# Antibody Fv design against a DUF4189 domain-containing protein from Lysobacter enzymogenes

Target sequence: MILRWGAVAGDDDGHWGMSESRRFRLQATREALKRCRENGGKGCRLAQVYGDSCVAIASDSNTASVLARQTREEAISAALKDCAGYAKGGECAIKYSACSQL

Starting Fv, numbered sequentially along each chain: VH: QVQLVQSGAEVKKPGSSVKVSCKASGGNYRFIGFSWVRQAPGQGLEWMGGIAPLLGEANYAQKFQGRVTITADESSAYMELSSLRSEDTAVYYCATDNRINFTKAFDYWGQGTLVTVSS VL: DIQMTQSPSTLSASVGDRVTITCRASQNINNKLAWYQQKPGKAPNLLIYKASLLHTGVPSRFSGSGSGTEFTLTISSLQPDDLATYYCQQYYSGFTFGQGTKVEVK

Structure prediction before any mutation:
Amino acid sequence: MILRWGAVAGDDDGHWGMSESRRFRLQATREALKRCRENGGKGCRLAQVYGDSCVAIASDSNTASVLARQTREEAISAALKDCAGYAKGGECAIKYSACSQL
Amino acid sequence: QVQLVQSGAEVKKPGSSVKVSCKASGGNYRFIGFSWVRQAPGQGLEWMGGIAPLLGEANYAQKFQGRVTITADESSAYMELSSLRSEDTAVYYCATDNRINFTKAFDYWGQGTLVTVSS
Amino acid sequence: DIQMTQSPSTLSASVGDRVTITCRASQNINNKLAWYQQKPGKAPNLLIYKASLLHTGVPSRFSGSGSGTEFTLTISSLQPDDLATYYCQQYYSGFTFGQGTKVEVK
Repeated sequence: MILRWGAVAGDDDGHWGMSESRRFRLQATREALKRCRENGGKGCRLAQVYGDSCVAIASDSNTASVLARQTREEAISAALKDCAGYAKGGECAIKYSACSQL
Repeated sequence: QVQLVQSGAEVKKPGSSVKVSCKASGGNYRFIGFSWVRQAPGQGLEWMGGIAPLLGEANYAQKFQGRVTITADESSAYMELSSLRSEDTAVYYCATDNRINFTKAFDYWGQGTLVTVSS
Repeated sequence: DIQMTQSPSTLSASVGDRVTITCRASQNINNKLAWYQQKPGKAPNLLIYKASLLHTGVPSRFSGSGSGTEFTLTISSLQPDDLATYYCQQYYSGFTFGQGTKVEVK
């Protein structure tokens, strides 16, 4: 049974919306999308929904990787590795990380 | 990388229904949208509808509203078109958008499924 | 309802020619435009997204430009492998394809 939920939404112009530690999956997803739109996003969509775990966003100038893992360190490492696989001369950096768990 | 494999060609009679499947493999693409695009013989591309599997919400082009149903699980999408007519003879493609840059452009396409509607 | 109009419908060119295809949107779509290439009997392939960004693995002879309502796909030096039909697609609001431009060899 998942006790805490988070979500990440984004668009292709670099607008993000996040939710953390919500009790319900649907609440987390709707809030992330809403925040993305409030930040100016057009065509916002979910990049990740995660429960009782941690998320990280790694990005360069053109790409983003949004991955969830059991710990923050694992999520960061995985996101950086995935981003590096798609990078085209830019350097991947962590733009966000969070945990949604008790 | 991601591969989209669609179900095989079908021959259908007018008034019947067809269900085409699209299975994604080679990655964690449960976080992207699936779309269905058709192409009648000698014609251009026509977007029919799509689904965001993380939300479970489908949306449809107005032309197909009421006779198309799109569903998905984490790695597969399904499109059912009912009340088939001869004008529905086409190749039906599934396509996914790009998770790495969040564009709604379709970067992966299935091989296409020919649906022929004839009496 | 956003309509996409391509021109020309058919284009004849020689290998080595510079080829230009245009796409007009019925309203402002910012840069939310993609270009696809489709060869006979095959699925479309993404060439360009966000009007001007080259998709992974696409040759550098392809380029895209424009914003708002006017967009251009350019092939700097046509190769035999580029003989195909090309489609633009807006993704600003819903999804709409242009009618296509068939590129043929003289």

All effects on binding were predictions from computer-built interfaces, with neither structures nor outcomes measured.

## The CDR-L2 loop

Light-chain K50D was predicted to bind far worse than the starting design. Lys50 had rested against target Asp12, hydrogen-bonded to its backbone and formed a salt bridge with Asp13. The variant could not be placed reliably, probably because it brought a negative charge to an already acidic loop.

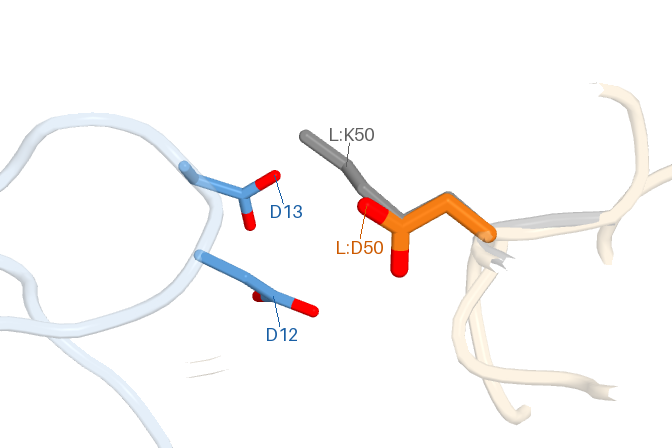
Light-chain K50D overlaid on the earlier pose by target Asp12 and Asp13, with the old side chain gray, the new one orange and target residues blue. Only one of the repeated predictions is pictured each time, with dashes for its possible hydrogen bonds; the text goes by what most predictions agree on, which may be fewer bonds.

With light-chain H55E, predicted affinity fell sharply. His55 had made no consistent contact with the target, and the variant had no dependable pose, so the contacts did not explain the loss.

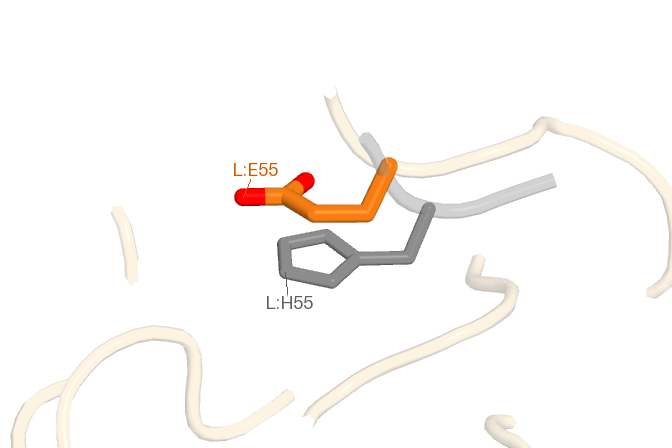
Light-chain H55E, with no target residue near enough to draw.

Computed binding also went far down with light-chain K50V, again without a trustworthy pose. Valine is neutral, so repulsion alone could not account for both results at this position. Both mutations removed a long, positive hydrogen-bond donor, which seemed to suit target Asp12 and Asp13. The starting Fv remained the working design.

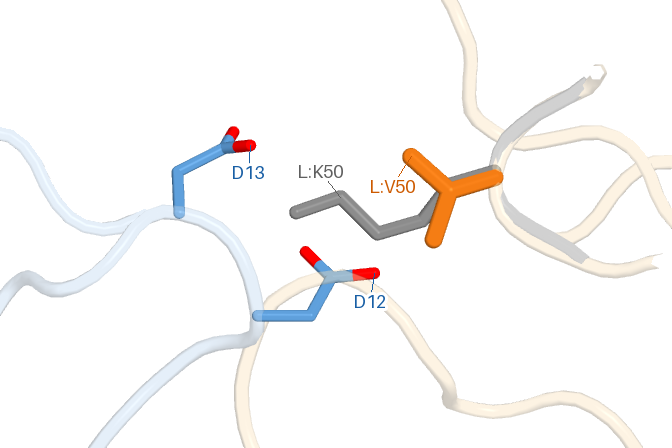
Light-chain K50V overlaid on the earlier pose by target Asp12 and Asp13.

## The CDR-H3 loop

Heavy-chain N101K was predicted to be harmful. Asn101 had only grazed target Asp12 and Asn62, and the lysine variant's position on the target was uncertain. A positive charge near Asp12 was apparently not enough, and the longer side chain may have fitted poorly.

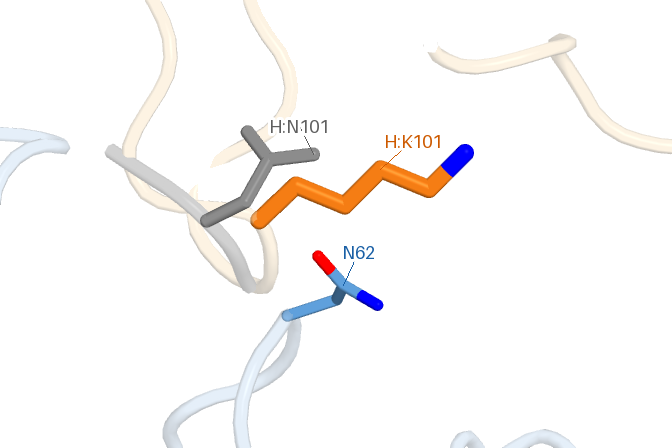
Heavy-chain N101K beside target Asn62.

The heavy-chain F102Q variant was predicted to bind much worse. Phe102 had nestled against target Gly10, Asp11, Asp12, Trp16 and Ala47, while its backbone hydrogen-bonded to Arg45. No convincing pose emerged with glutamine, whose flexible, polar side chain probably could not replace the ring's broad nonpolar face.

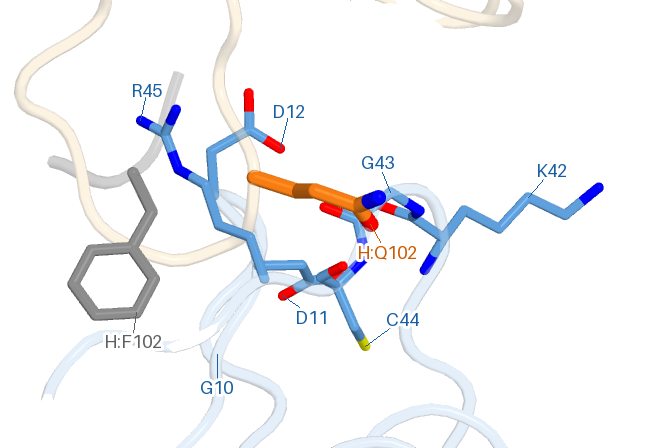
Heavy-chain F102Q overlaid on the earlier pose among target Gly10, Asp11, Asp12, Lys42, Gly43, Cys44 and Arg45.

Predicted affinity rose with heavy-chain I100T. Ile100 had lain against target Thr63 and Tyr86 and formed a backbone-to-backbone hydrogen bond with Ala64. Threonine kept that bond and the Tyr86 contact but gave up Thr63. No new contact explained the gain, though a smaller, more polar residue that is still β-branched may have suited this partly polar surface. The variant became the working design.

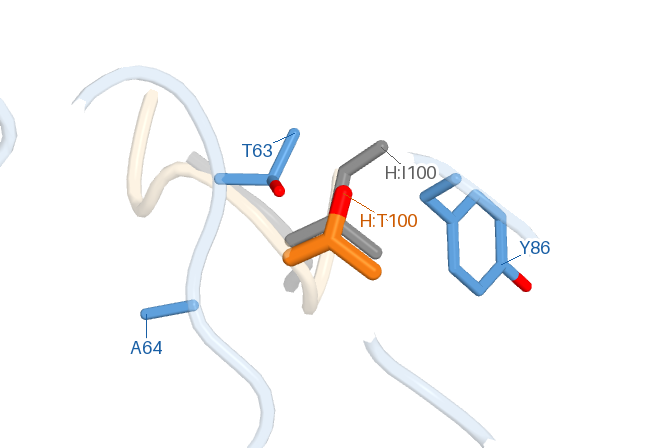
Heavy-chain I100T beside target Thr63, Ala64 and Tyr86.

## CDR-L3, CDR-L1 and CDR-H1

Light-chain Y91L sent computed binding steeply down. Tyr91 had merely brushed target Asp12, and the variant had no well-defined pose. So light a contact hardly explained the result, although the ring may have supported neighboring antibody loops.

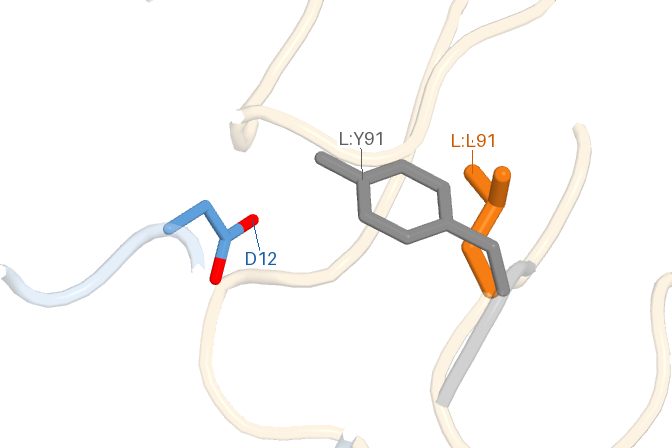
Light-chain Y91L overlaid on the earlier pose near target Asp12.

Together, heavy-chain I32K and light-chain K32S were predicted to be very harmful. Heavy-chain Ile32 had leaned on target Arg45, while light-chain Lys32 had formed salt bridges with Asp12 and Asp13. The variant could not be positioned with confidence. One mutation plausibly put like charges together and the other removed a complementary charge, but their effects could not be separated.

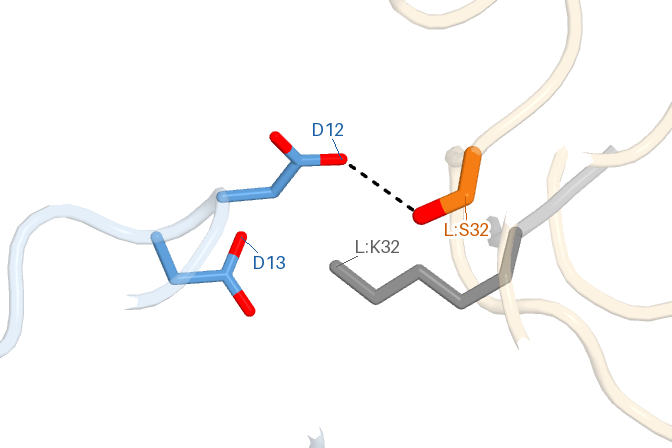
Light-chain K32S beside target Asp12 and Asp13.

A variant combining heavy-chain N28D and R30N was predicted to bind better. Asn28 had lacked a stable contact, whereas Asp28 formed a salt bridge with target Arg69. Arg30 had hydrogen-bonded to target Gln48, and Asn30 only skimmed Ala47 and Gln48. Elsewhere, heavy-chain Thr100 picked up Thr63, while light-chain Lys50 lost its salt bridge with Asp13, among other adjustments. Making CDR-H1 more negative near Arg69 may have helped, but neither mutation was tested alone. Both joined I100T in the working design.

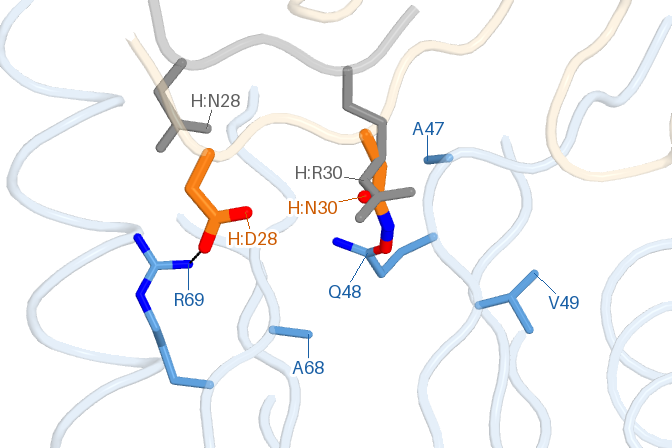
Heavy-chain N28D and R30N with target Ala47, Gln48, Val49, Ala68 and Arg69.

## CDR-H3 and CDR-L3

Predicted affinity dropped a long way with heavy-chain R99E. Arg99 had formed a salt bridge with target Asp82, but Glu99 made only glancing contact with Arg45, Leu46 and Ala47 in a shifted pose. Heavy-chain Thr100 left Thr63 and traded its backbone partner Ala64 for Val66, and heavy-chain Ile32 came off Arg45. The charge reversal probably removed an anchor that held CDR-H3 in register, and new light-chain hydrogen bonds to Asp12 and Asp13 did not appear to compensate.

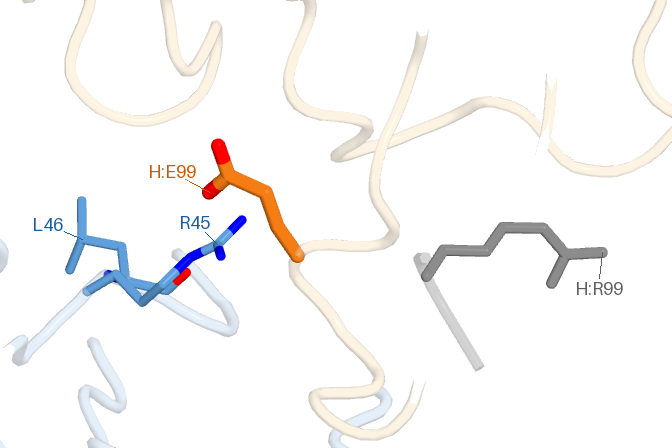
Heavy-chain R99E near target Arg45 and Leu46, with the old binder overlaid on the new pose.

Light-chain F95P was predicted to be helpful. Neither residue touched the target consistently, so the contacts offered no explanation. Proline restricts the backbone and might have steadied CDR-L3. The mutation was added to the working design.

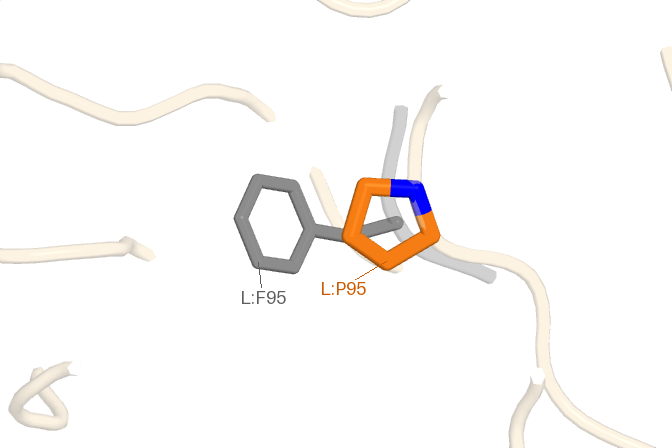
Light-chain F95P, with no target residue within drawing range.

When heavy-chain N101P was paired with light-chain S93N, computed binding went down heavily. Asn101 had lightly touched target Asp11, Asp12 and Asn62, whereas Pro101 made no lasting contact. Light-chain position 93 had none before or after. Heavy-chain Thr100 lost both its Ala64 hydrogen bond and its Tyr86 contact. The adjacent proline may have distorted CDR-H3, though a contribution from S93N could not be excluded.

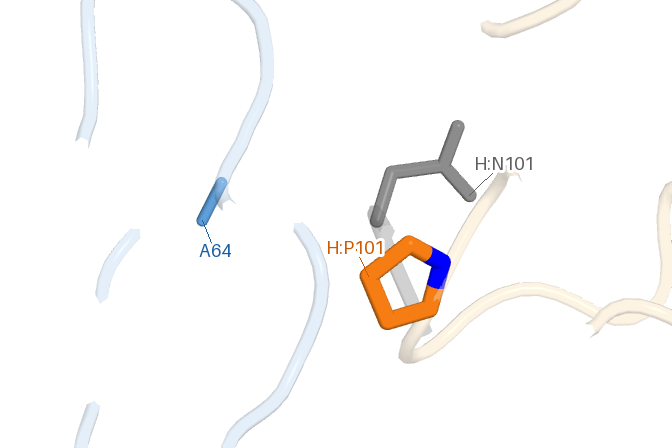
Heavy-chain N101P near target Ala64, with the old binder overlaid on the new pose.

Heavy-chain F102Y was predicted to bind worse than the working design. Tyrosine still lay against target Gly10, Asp11, Trp16 and Ala47, but it lost the Asp12 contact and met Arg45 through a backbone hydrogen bond in place of packing. Heavy-chain Thr103 and light-chain Lys32 moved against Asp12. Taken with F102Q, this suggested that the site preferred an aromatic ring with no polar group attached.

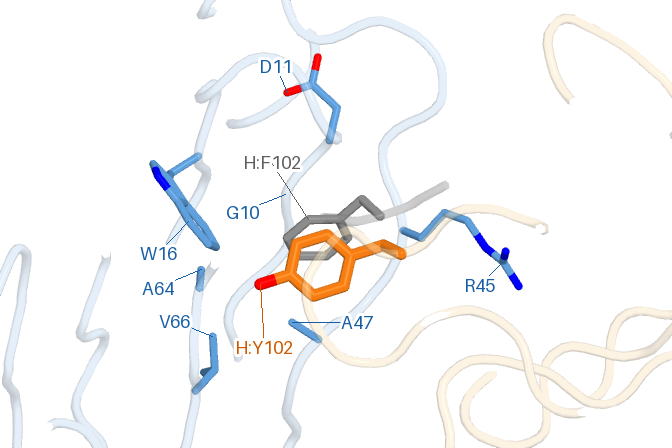
Heavy-chain F102Y among target Gly10, Asp11, Trp16, Arg45, Ala47, Ala64 and Val66.

## The CDR-H2 loop

For heavy-chain L55F, predicted affinity fell greatly. Leu55 had rested on target Leu46, and phenylalanine reached Thr29 and Leu33 as well. However, heavy-chain Leu54 lost Gln48 and Val49, and heavy-chain Phe102 lost Asp12. The bulkier ring seemed to gain its own contacts at the expense of the fit around it.

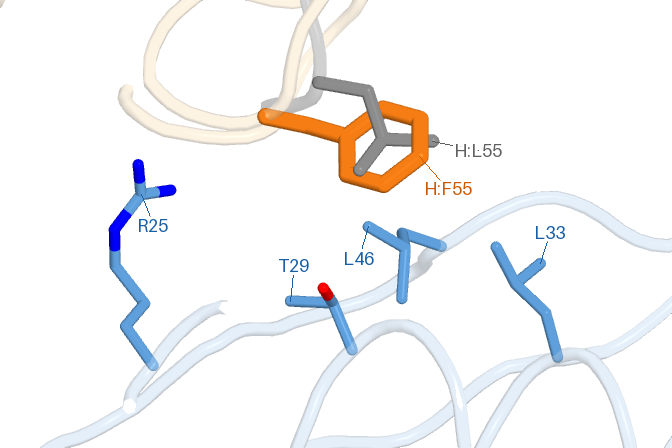
Heavy-chain L55F beside target Arg25, Thr29, Leu33 and Leu46.

Heavy-chain L54D was predicted to be strongly harmful. Leu54 had covered target Leu46, Gln48 and Val49, with a backbone hydrogen bond to Arg25. Aspartate formed a salt bridge with Arg25 but kept only Leu46 from that patch. Heavy-chain Leu55 also came off Leu46, Ile32 off Ala47 and Phe102 off Asp12. The salt bridge probably could not repay the cost of putting a charge on a largely nonpolar surface.

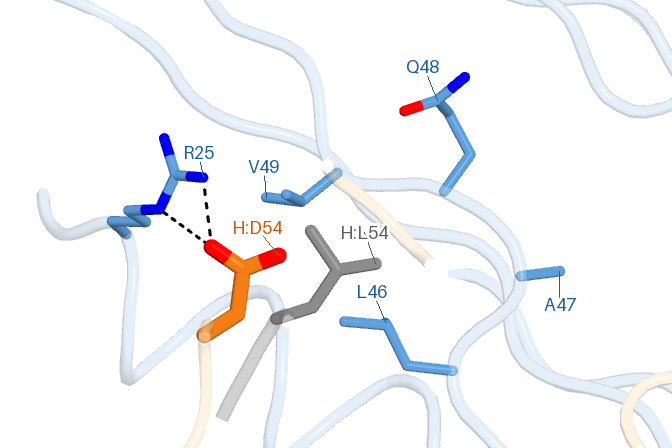
Heavy-chain L54D beside target Arg25, Leu46, Ala47, Gln48 and Val49.

## The resulting interface

The best design carried heavy-chain N28D, R30N and I100T with light-chain F95P. It was predicted to bind far better than the starting Fv, and its interface was modelled with confidence.

Final sequence: VH: QVQLVQSGAEVKKPGSSVKVSCKASGGDYNFIGFSWVRQAPGQGLEWMGGIAPLLGEANYAQKFQGRVTITADESSAYMELSSLRSEDTAVYYCATDNRTNFTKAFDYWGQGTLVTVSS VL: DIQMTQSPSTLSASVGDRVTITCRASQNINNKLAWYQQKPGKAPNLLIYKASLLHTGVPSRFSGSGSGTEFTLTISSLQPDDLATYYCQQYYSGPTFGQGTKVEVK

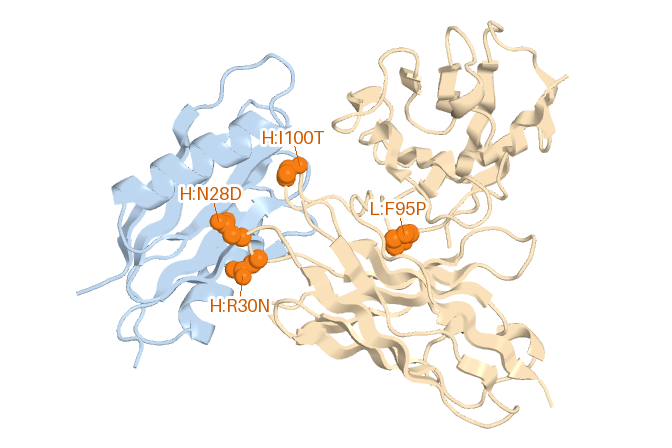
The whole final complex, with the target pale blue, the binder pale orange and side chains that differ from the start as orange spheres.

The predictions favored nonpolar side chains of the right size along the target's strands: heavy-chain Phe102 against Gly10, Trp16 and Ala47, and leucines at heavy-chain 54 and 55 over Leu46 and Val49. At heavy-chain 100, threonine was preferred to isoleucine, with its backbone bonded to target Ala64.

Around these contacts, the predictions favored complementary charges: heavy-chain Arg99 at target Asp82, and light-chain Lys50 at the Asp12–Asp13 loop. Light-chain Lys32 at that loop and heavy-chain Asp28 at Arg69 fitted the pattern, though both positions were only mutated in pairs. Heavy-chain Ile32 and Asp97 engaged target Arg45. Despite little or no target contact, light-chain His55 and Tyr91 and heavy-chain Asn101 were best left alone, and proline was favored at light-chain 95.

The changes to avoid, by these predictions, were removing or reversing the positive charges facing target aspartates, adding polarity at heavy-chain 54 or 102, and adding bulk at heavy-chain 55. Variants that broke the backbone pairing with target Ala64 also fared poorly.